Mutating a nanobody against a Dabb family protein

The target was a Dabb family protein: MPSEQLPATKKSTDMKEPFVHAVYFWLKEPENLEARKKFEASIKAFIQQSAYVRSSHIGTPAPTSRPVIDSSYSYSLVVTFDSKEDQDKYQEEPVHLKFIEECKELWEKVVVYDSIVLGNEK

The starting nanobody, numbered sequentially along its chain: QVQLQESGGGSVQAGGSLKLSCAASGRTSTILDMGWFRQAPGQDREFVATILWTGQPYYADSVKGRFTISRDNAKNTGYLQMNSLKPEDTAVYYCAAGNRFGGYSAGEYKYWGQGTQVTVSS

Co-folded model of the target and the binder:
Amino acid sequence: MPSEQLPATKKSTDMKEPFVHAVYFWLKEPENLEARKKFEASIKAFIQQSAYVRSSHIGTPAPTSRPVIDSSYSYSLVVTFDSKEDQDKYQEEPVHLKFIEECKELWEKVVVYDSIVLGNEK
Amino acid sequence: QVQLQESGGGSVQAGGSLKLSCAASGRTSTILDMGWFRQAPGQDREFVATILWTGQPYYADSVKGRFTISRDNAKNTGYLQMNSLKPEDTAVYYCAAGNRFGGYSAGEYKYWGQGTQVTVSS
Repeated sequence: MPSEQLPATKKSTDMKEPFVHAVYFWLKEPENLEARKKFEASIKAFIQQSAYVRSSHIGTPAPTSRPVIDSSYSYSLVVTFDSKEDQDKYQEEPVHLKFIEECKELWEKVVVYDSIVLGNEK
Repeated sequence: QVQLQESGGGSVQAGGSLKLSCAASGRTSTILDMGWFRQAPGQDREFVATILWTGQPYYADSVKGRFTISRDNAKNTGYLQMNSLKPEDTAVYYCAAGNRFGGYSAGEYKYWGQGTQVTVSS
């Protein structure tokens, strides 16, 4: 593999936003197509309309299989914010409240992971 | 706007039990979490327990195994079953509700009841 090792470095892999909000949703009826369509339409509209979300990823379990992988969830949402304060404001947005109202009865379980970038000098 | 009303407080002997209720009214459709905090004289409000609309419960270490939080989403009512009560459980108990996925801090809850006194005699 003569060409792969140690290319010239340029820092290109870091996320710019320091705050990551990751949410995993289990649906009550994960095979119910109407429930999935409703959830997908609602979450996409919400994230597109949020004033505070900087980056987003909405997904389903990837086709990977190892003991350490928990693929039992139905949907994942990963969003980034400039600060915890912006995440707090995101929680109170009318579009967020609408998303909750439309979808909360679809959810069996929700798990949240919030993280902040490791303390590096900028 | 959401209004919260606690009931079920009172005086009991150590080792006794009480069940608190918290009825929510108003714009309850956006409530995600319902929680209980308590405040002894001269102290800040202390987290006791919270429960998501999915039924996922979370407890302070000091009450785990003795208290059970529950909710009835159809009635917009939360409950706190308090068993094996100790004199140190004496406090005013406050119901709280918010539009987040739970929280240990009082500042993470938007709506508050007026409190109900619990007194545990030795």

All structures and binding effects described here were predicted by computation rather than measured.

The first design carried N99H in the nanobody's CDR3. The starting nanobody could not be placed reliably on the target, so N99 had no assignable contacts. The mutation was predicted to improve binding, and this design became the reference, the best so far and the basis for further mutation. H99 lay against target L97, suggesting that a ring covered this hydrophobic helix residue better than a small amide did.

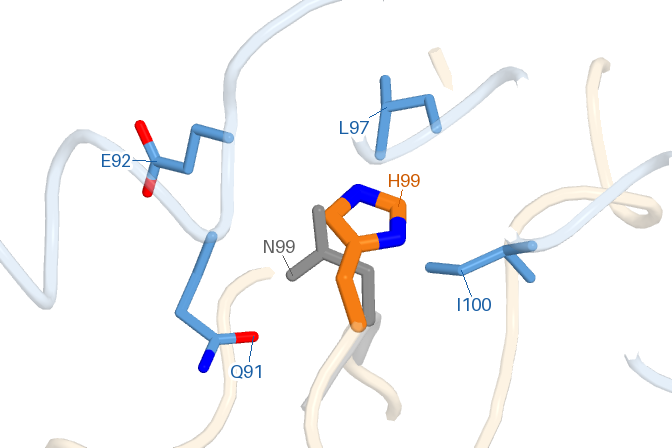
N99H is shown with the old side chain in gray, the new one in orange and target Q91, E92, L97 and I100 in blue. In every panel, a dashed line is a polar contact in that particular model; the text counts only contacts that most of the models share.

I31V shortened a CDR1 residue whose backbone was hydrogen-bonded to target K104. The modelled interface deteriorated sharply, and I31 was kept. The mutant had no dependable binding position. A backbone bond alone did not explain why one carbon mattered so much, although isoleucine may have supported the loop's shape.

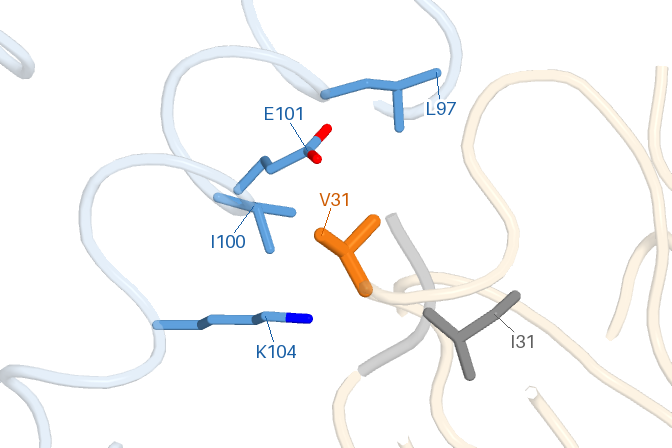
I31V is shown with target L97, I100, E101 and K104.

Next door, L32Q replaced a leucine that rested on target I100 and K104. This was computed to be highly unfavorable, leaving the reference unchanged. The nanobody's placement became uncertain, probably because a polar amide was a poor match for I100 and the hydrocarbon stem of K104.

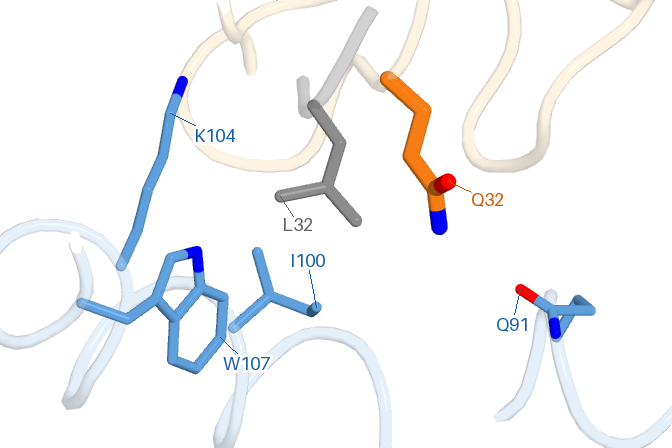
L32Q appears among target Q91, I100, K104 and W107.

In CDR3, K110T exchanged a lysine that formed a salt bridge with target E92. It was predicted to strengthen binding greatly and entered the reference. T110 both hydrogen-bonded to E92 and packed against it, while binder T54 lost its packing on target E108. A short polar side chain may have fitted more closely than a long, flexible lysine, whose salt bridge would be worth little if exposed to water.

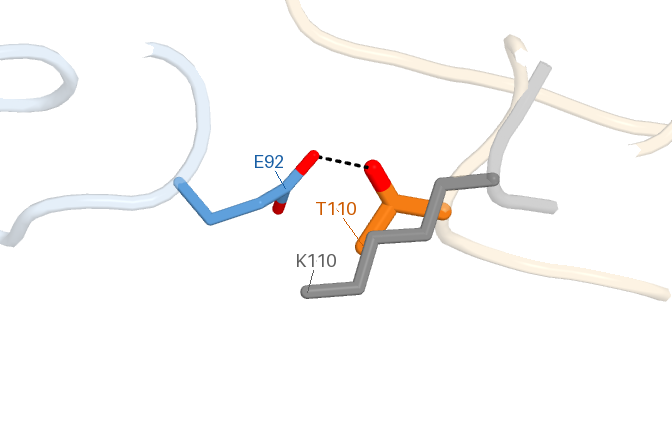
K110T is shown beside target E92.

A106E put an acid at a CDR3 position with no consistent target contact. Predicted binding was essentially unchanged, so alanine stayed. The glutamate found no lasting partner either, which likely explained the indifference.

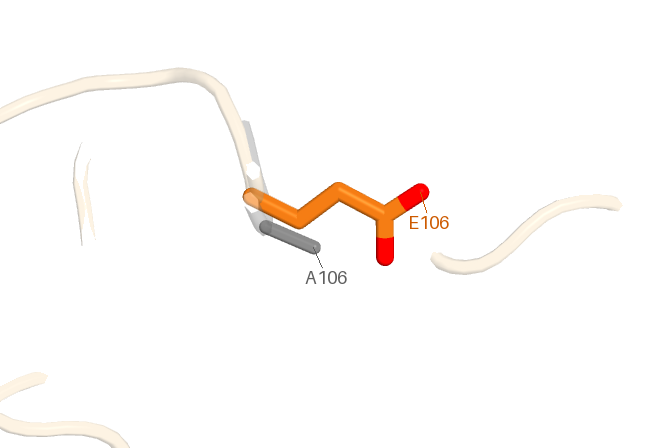
A106E is shown with no target residue close enough to draw.

S29P altered a CDR1 serine that packed against target E101, hydrogen-bonded to it, and made a backbone hydrogen bond to target K104. The mutation was predicted to impair binding severely and was dropped. No reliable arrangement of the complex emerged. Proline lacks an amide hydrogen and restricts the backbone, so it may have disrupted the loop conformation that met the target helix.

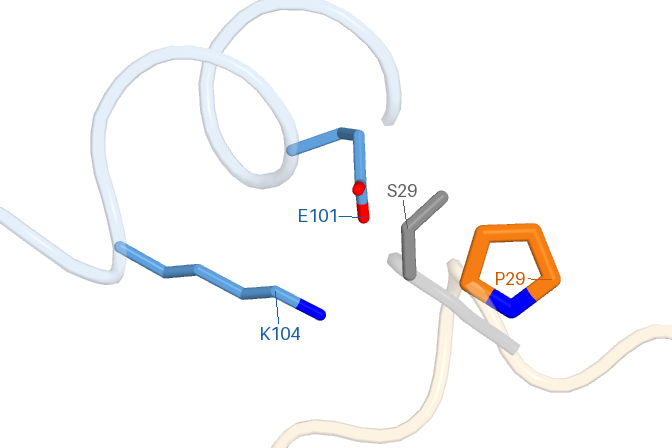
S29P is shown with target E101 and K104.

S29R gave the same position, with its contacts to target E101 and K104, a long basic side chain. The modelled interface neither improved nor deteriorated appreciably, and serine remained. R29 kept the backbone bond to K104 and hydrogen-bonded to the backbone of E101. Together with the proline result, this suggested that backbone geometry mattered more here than side-chain identity.

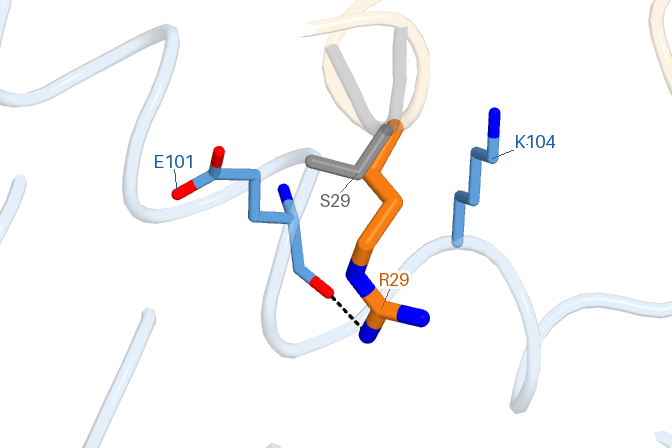
S29R appears beside target E101 and K104.

F101L changed a CDR3 phenylalanine that lay across target W107, V110 and V112. The computed effect was about neutral, and the reference kept F101. Leucine reached only V110, so a smaller hydrophobic group apparently sufficed despite the lost contacts.

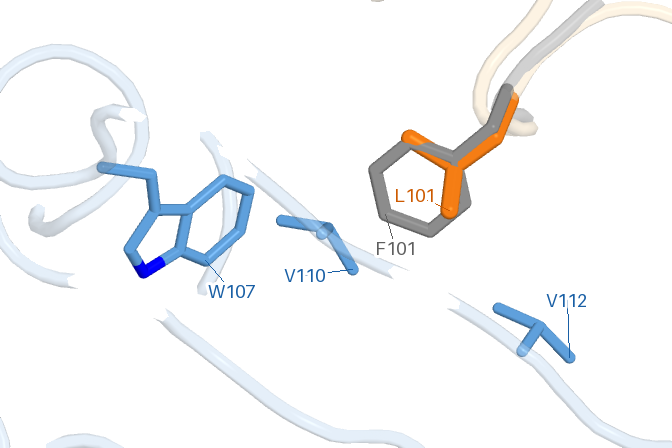
F101L is shown with target W107, V110 and V112.

In CDR2, T54N replaced a threonine that now only grazed target E108. The modelled interface improved, and the mutation was carried forward. N54 formed a hydrogen bond to the backbone of E108. Its amide probably reached a polar group on this target strand that the threonine hydroxyl could not.

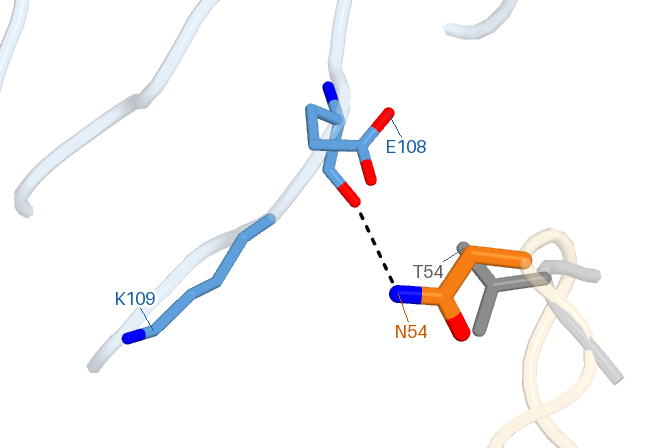
T54N is shown near target E108 and K109.

A106E was tried on this updated reference, where binder A106 still had no steady contact with the target. It again made no clear difference to predicted binding and was not adopted. E106 engaged nothing consistently, as expected for a position outside the interface.

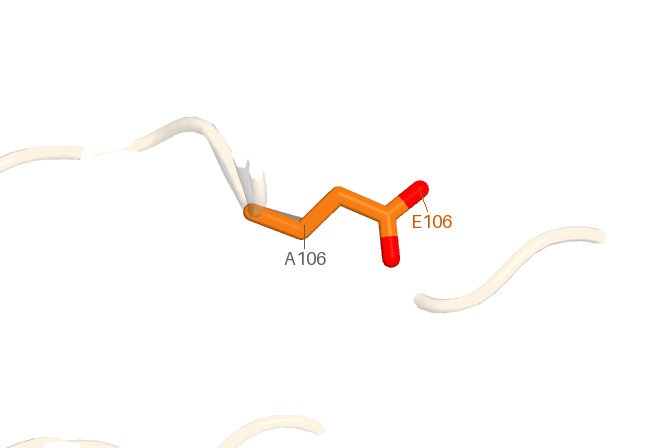
A106E appears without any target residue in drawing range.

T110I replaced the CDR3 threonine that hydrogen-bonded to target E92 and packed against it. Binding was predicted to weaken, so T110 stayed. Isoleucine preserved the packing but had no hydroxyl for the hydrogen bond. Since threonine also outdid lysine, the position seemed to favor a side chain that was both compact and polar.

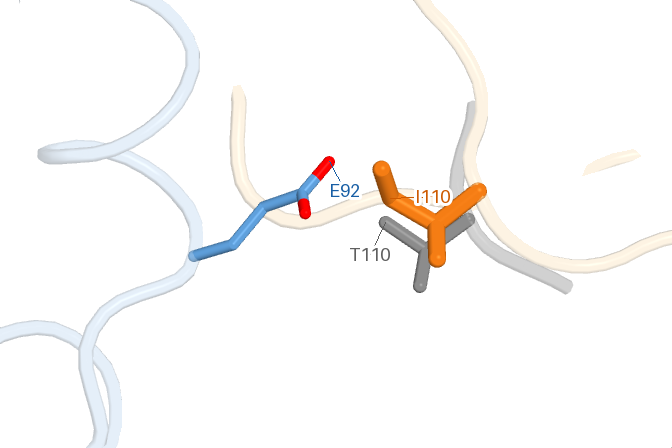
T110I is shown beside target E92.

W53V changed a CDR2 tryptophan that lay against target K104, W107 and V110 and hydrogen-bonded to the K104 backbone. The change was computed to be strongly unfavorable and was discarded. Valine merely brushed K104 and W107. It was probably too small to cover the same surface, and it had no counterpart to the indole's hydrogen-bond donor.

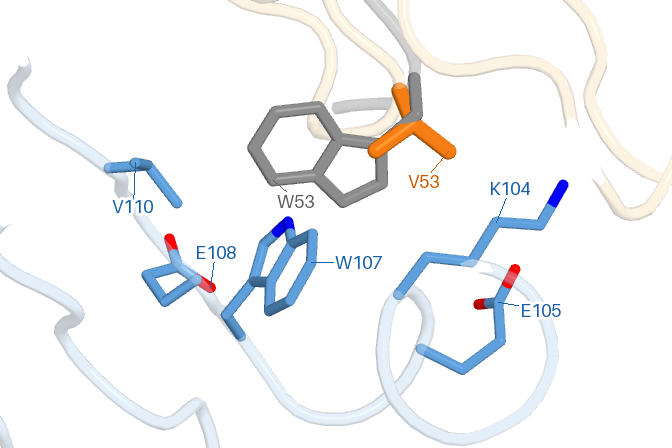
W53V appears among target K104, E105, W107, E108 and V110.

F101Y added a hydroxyl to the CDR3 ring resting on target W107, V110 and V112. The modelled interface deteriorated markedly, and phenylalanine was retained. Tyrosine touched the same residues, so the contacts did not explain the loss. Given that leucine was tolerated, one possibility was that the hydroxyl was crowded or poorly solvated in a nonpolar site.

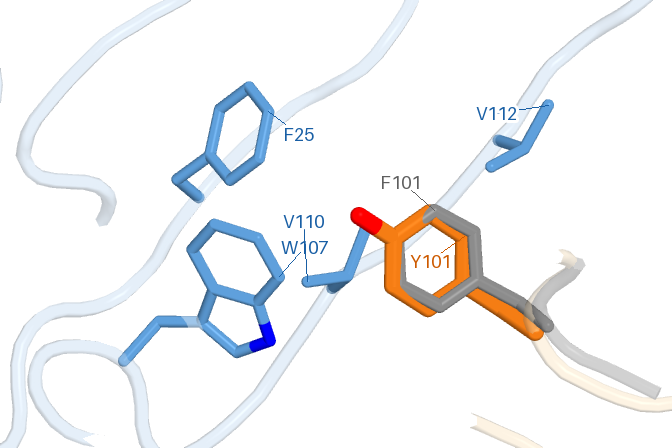
F101Y is shown with target F25, W107, V110 and V112.

S29R was revisited with binder N54 in place, the serine still contacting target E101 and K104. Predicted binding stayed about level, and the reference stood. R29 retained only the backbone bond to K104, and binder H99 lost a packing contact that it had with target I100. The tolerance again pointed to the backbone as the important part of binder position 29.

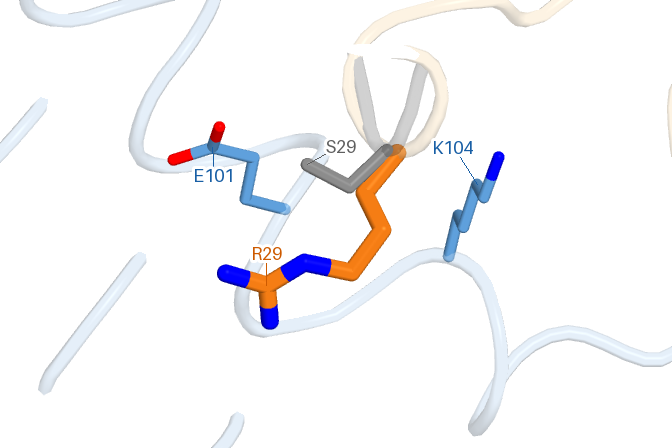
S29R is shown near target E101 and K104.

R27K swapped one base for another in CDR1, where arginine formed a salt bridge with target E101. It was predicted to impair binding, and R27 was kept. Lysine maintained the salt bridge, but binder T30 no longer packed against E101. Arginine's longer reach and broad guanidinium group may have held the loop in a way that charge alone could not.

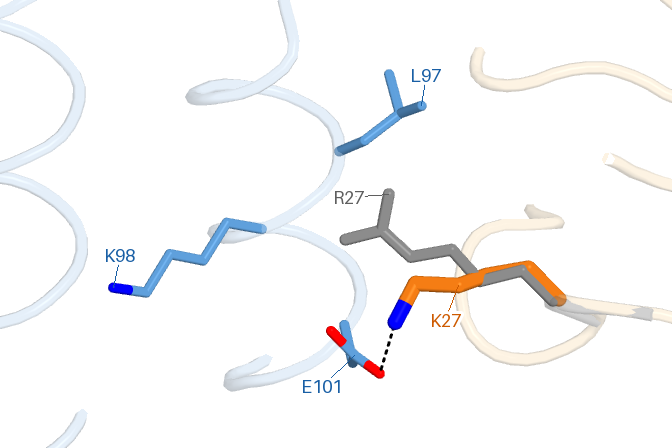
R27K is shown with target L97, K98 and E101.

The best design overall was T54N/N99H/K110T. It had a confidently modelled interface and was predicted to bind far better than the starting nanobody.

Its sequence was: QVQLQESGGGSVQAGGSLKLSCAASGRTSTILDMGWFRQAPGQDREFVATILWNGQPYYADSVKGRFTISRDNAKNTGYLQMNSLKPEDTAVYYCAAGHRFGGYSAGEYTYWGQGTQVTVSS

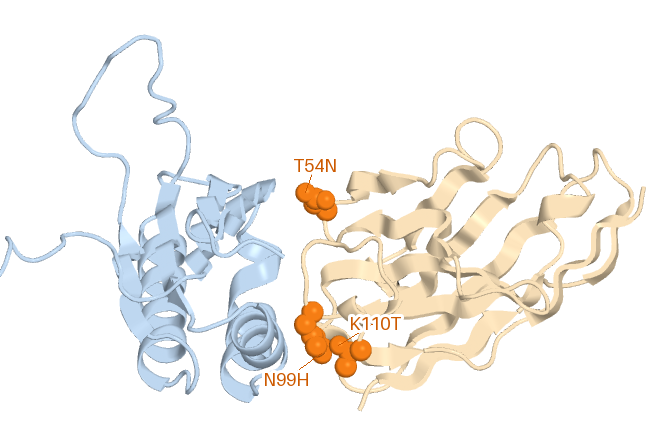
The whole complex is shown with the target in pale blue, the binder in pale orange and the T54N/N99H/K110T side chains as orange spheres.

Along the target's helical surface, the predictions favored a mixture of polar partners and hydrophobic cover. In CDR1, this meant arginine at 27 for target E101, leucine at 32 for target I100 and K104, and isoleucine at 31, with the backbones of positions 29 and 31 bonded to K104. In CDR3, it meant histidine at 99 over target L97 and I100, and a small hydrogen-bonding threonine at 110 for target E92. Binder R100, which was never varied, added a salt bridge to target D88.

Around target W107 and the adjoining strand, the predictions favored a large tryptophan at binder position 53, asparagine at 54 to reach the target backbone, and a nonpolar phenylalanine or leucine at 101. The binder tolerated arginine at 29 and glutamate at 106 without gain. The predictions argued against proline at 29, glutamine at 32, valine at 53 and lysine or isoleucine at 110, and also against the seemingly conservative mutations R27K, I31V and F101Y.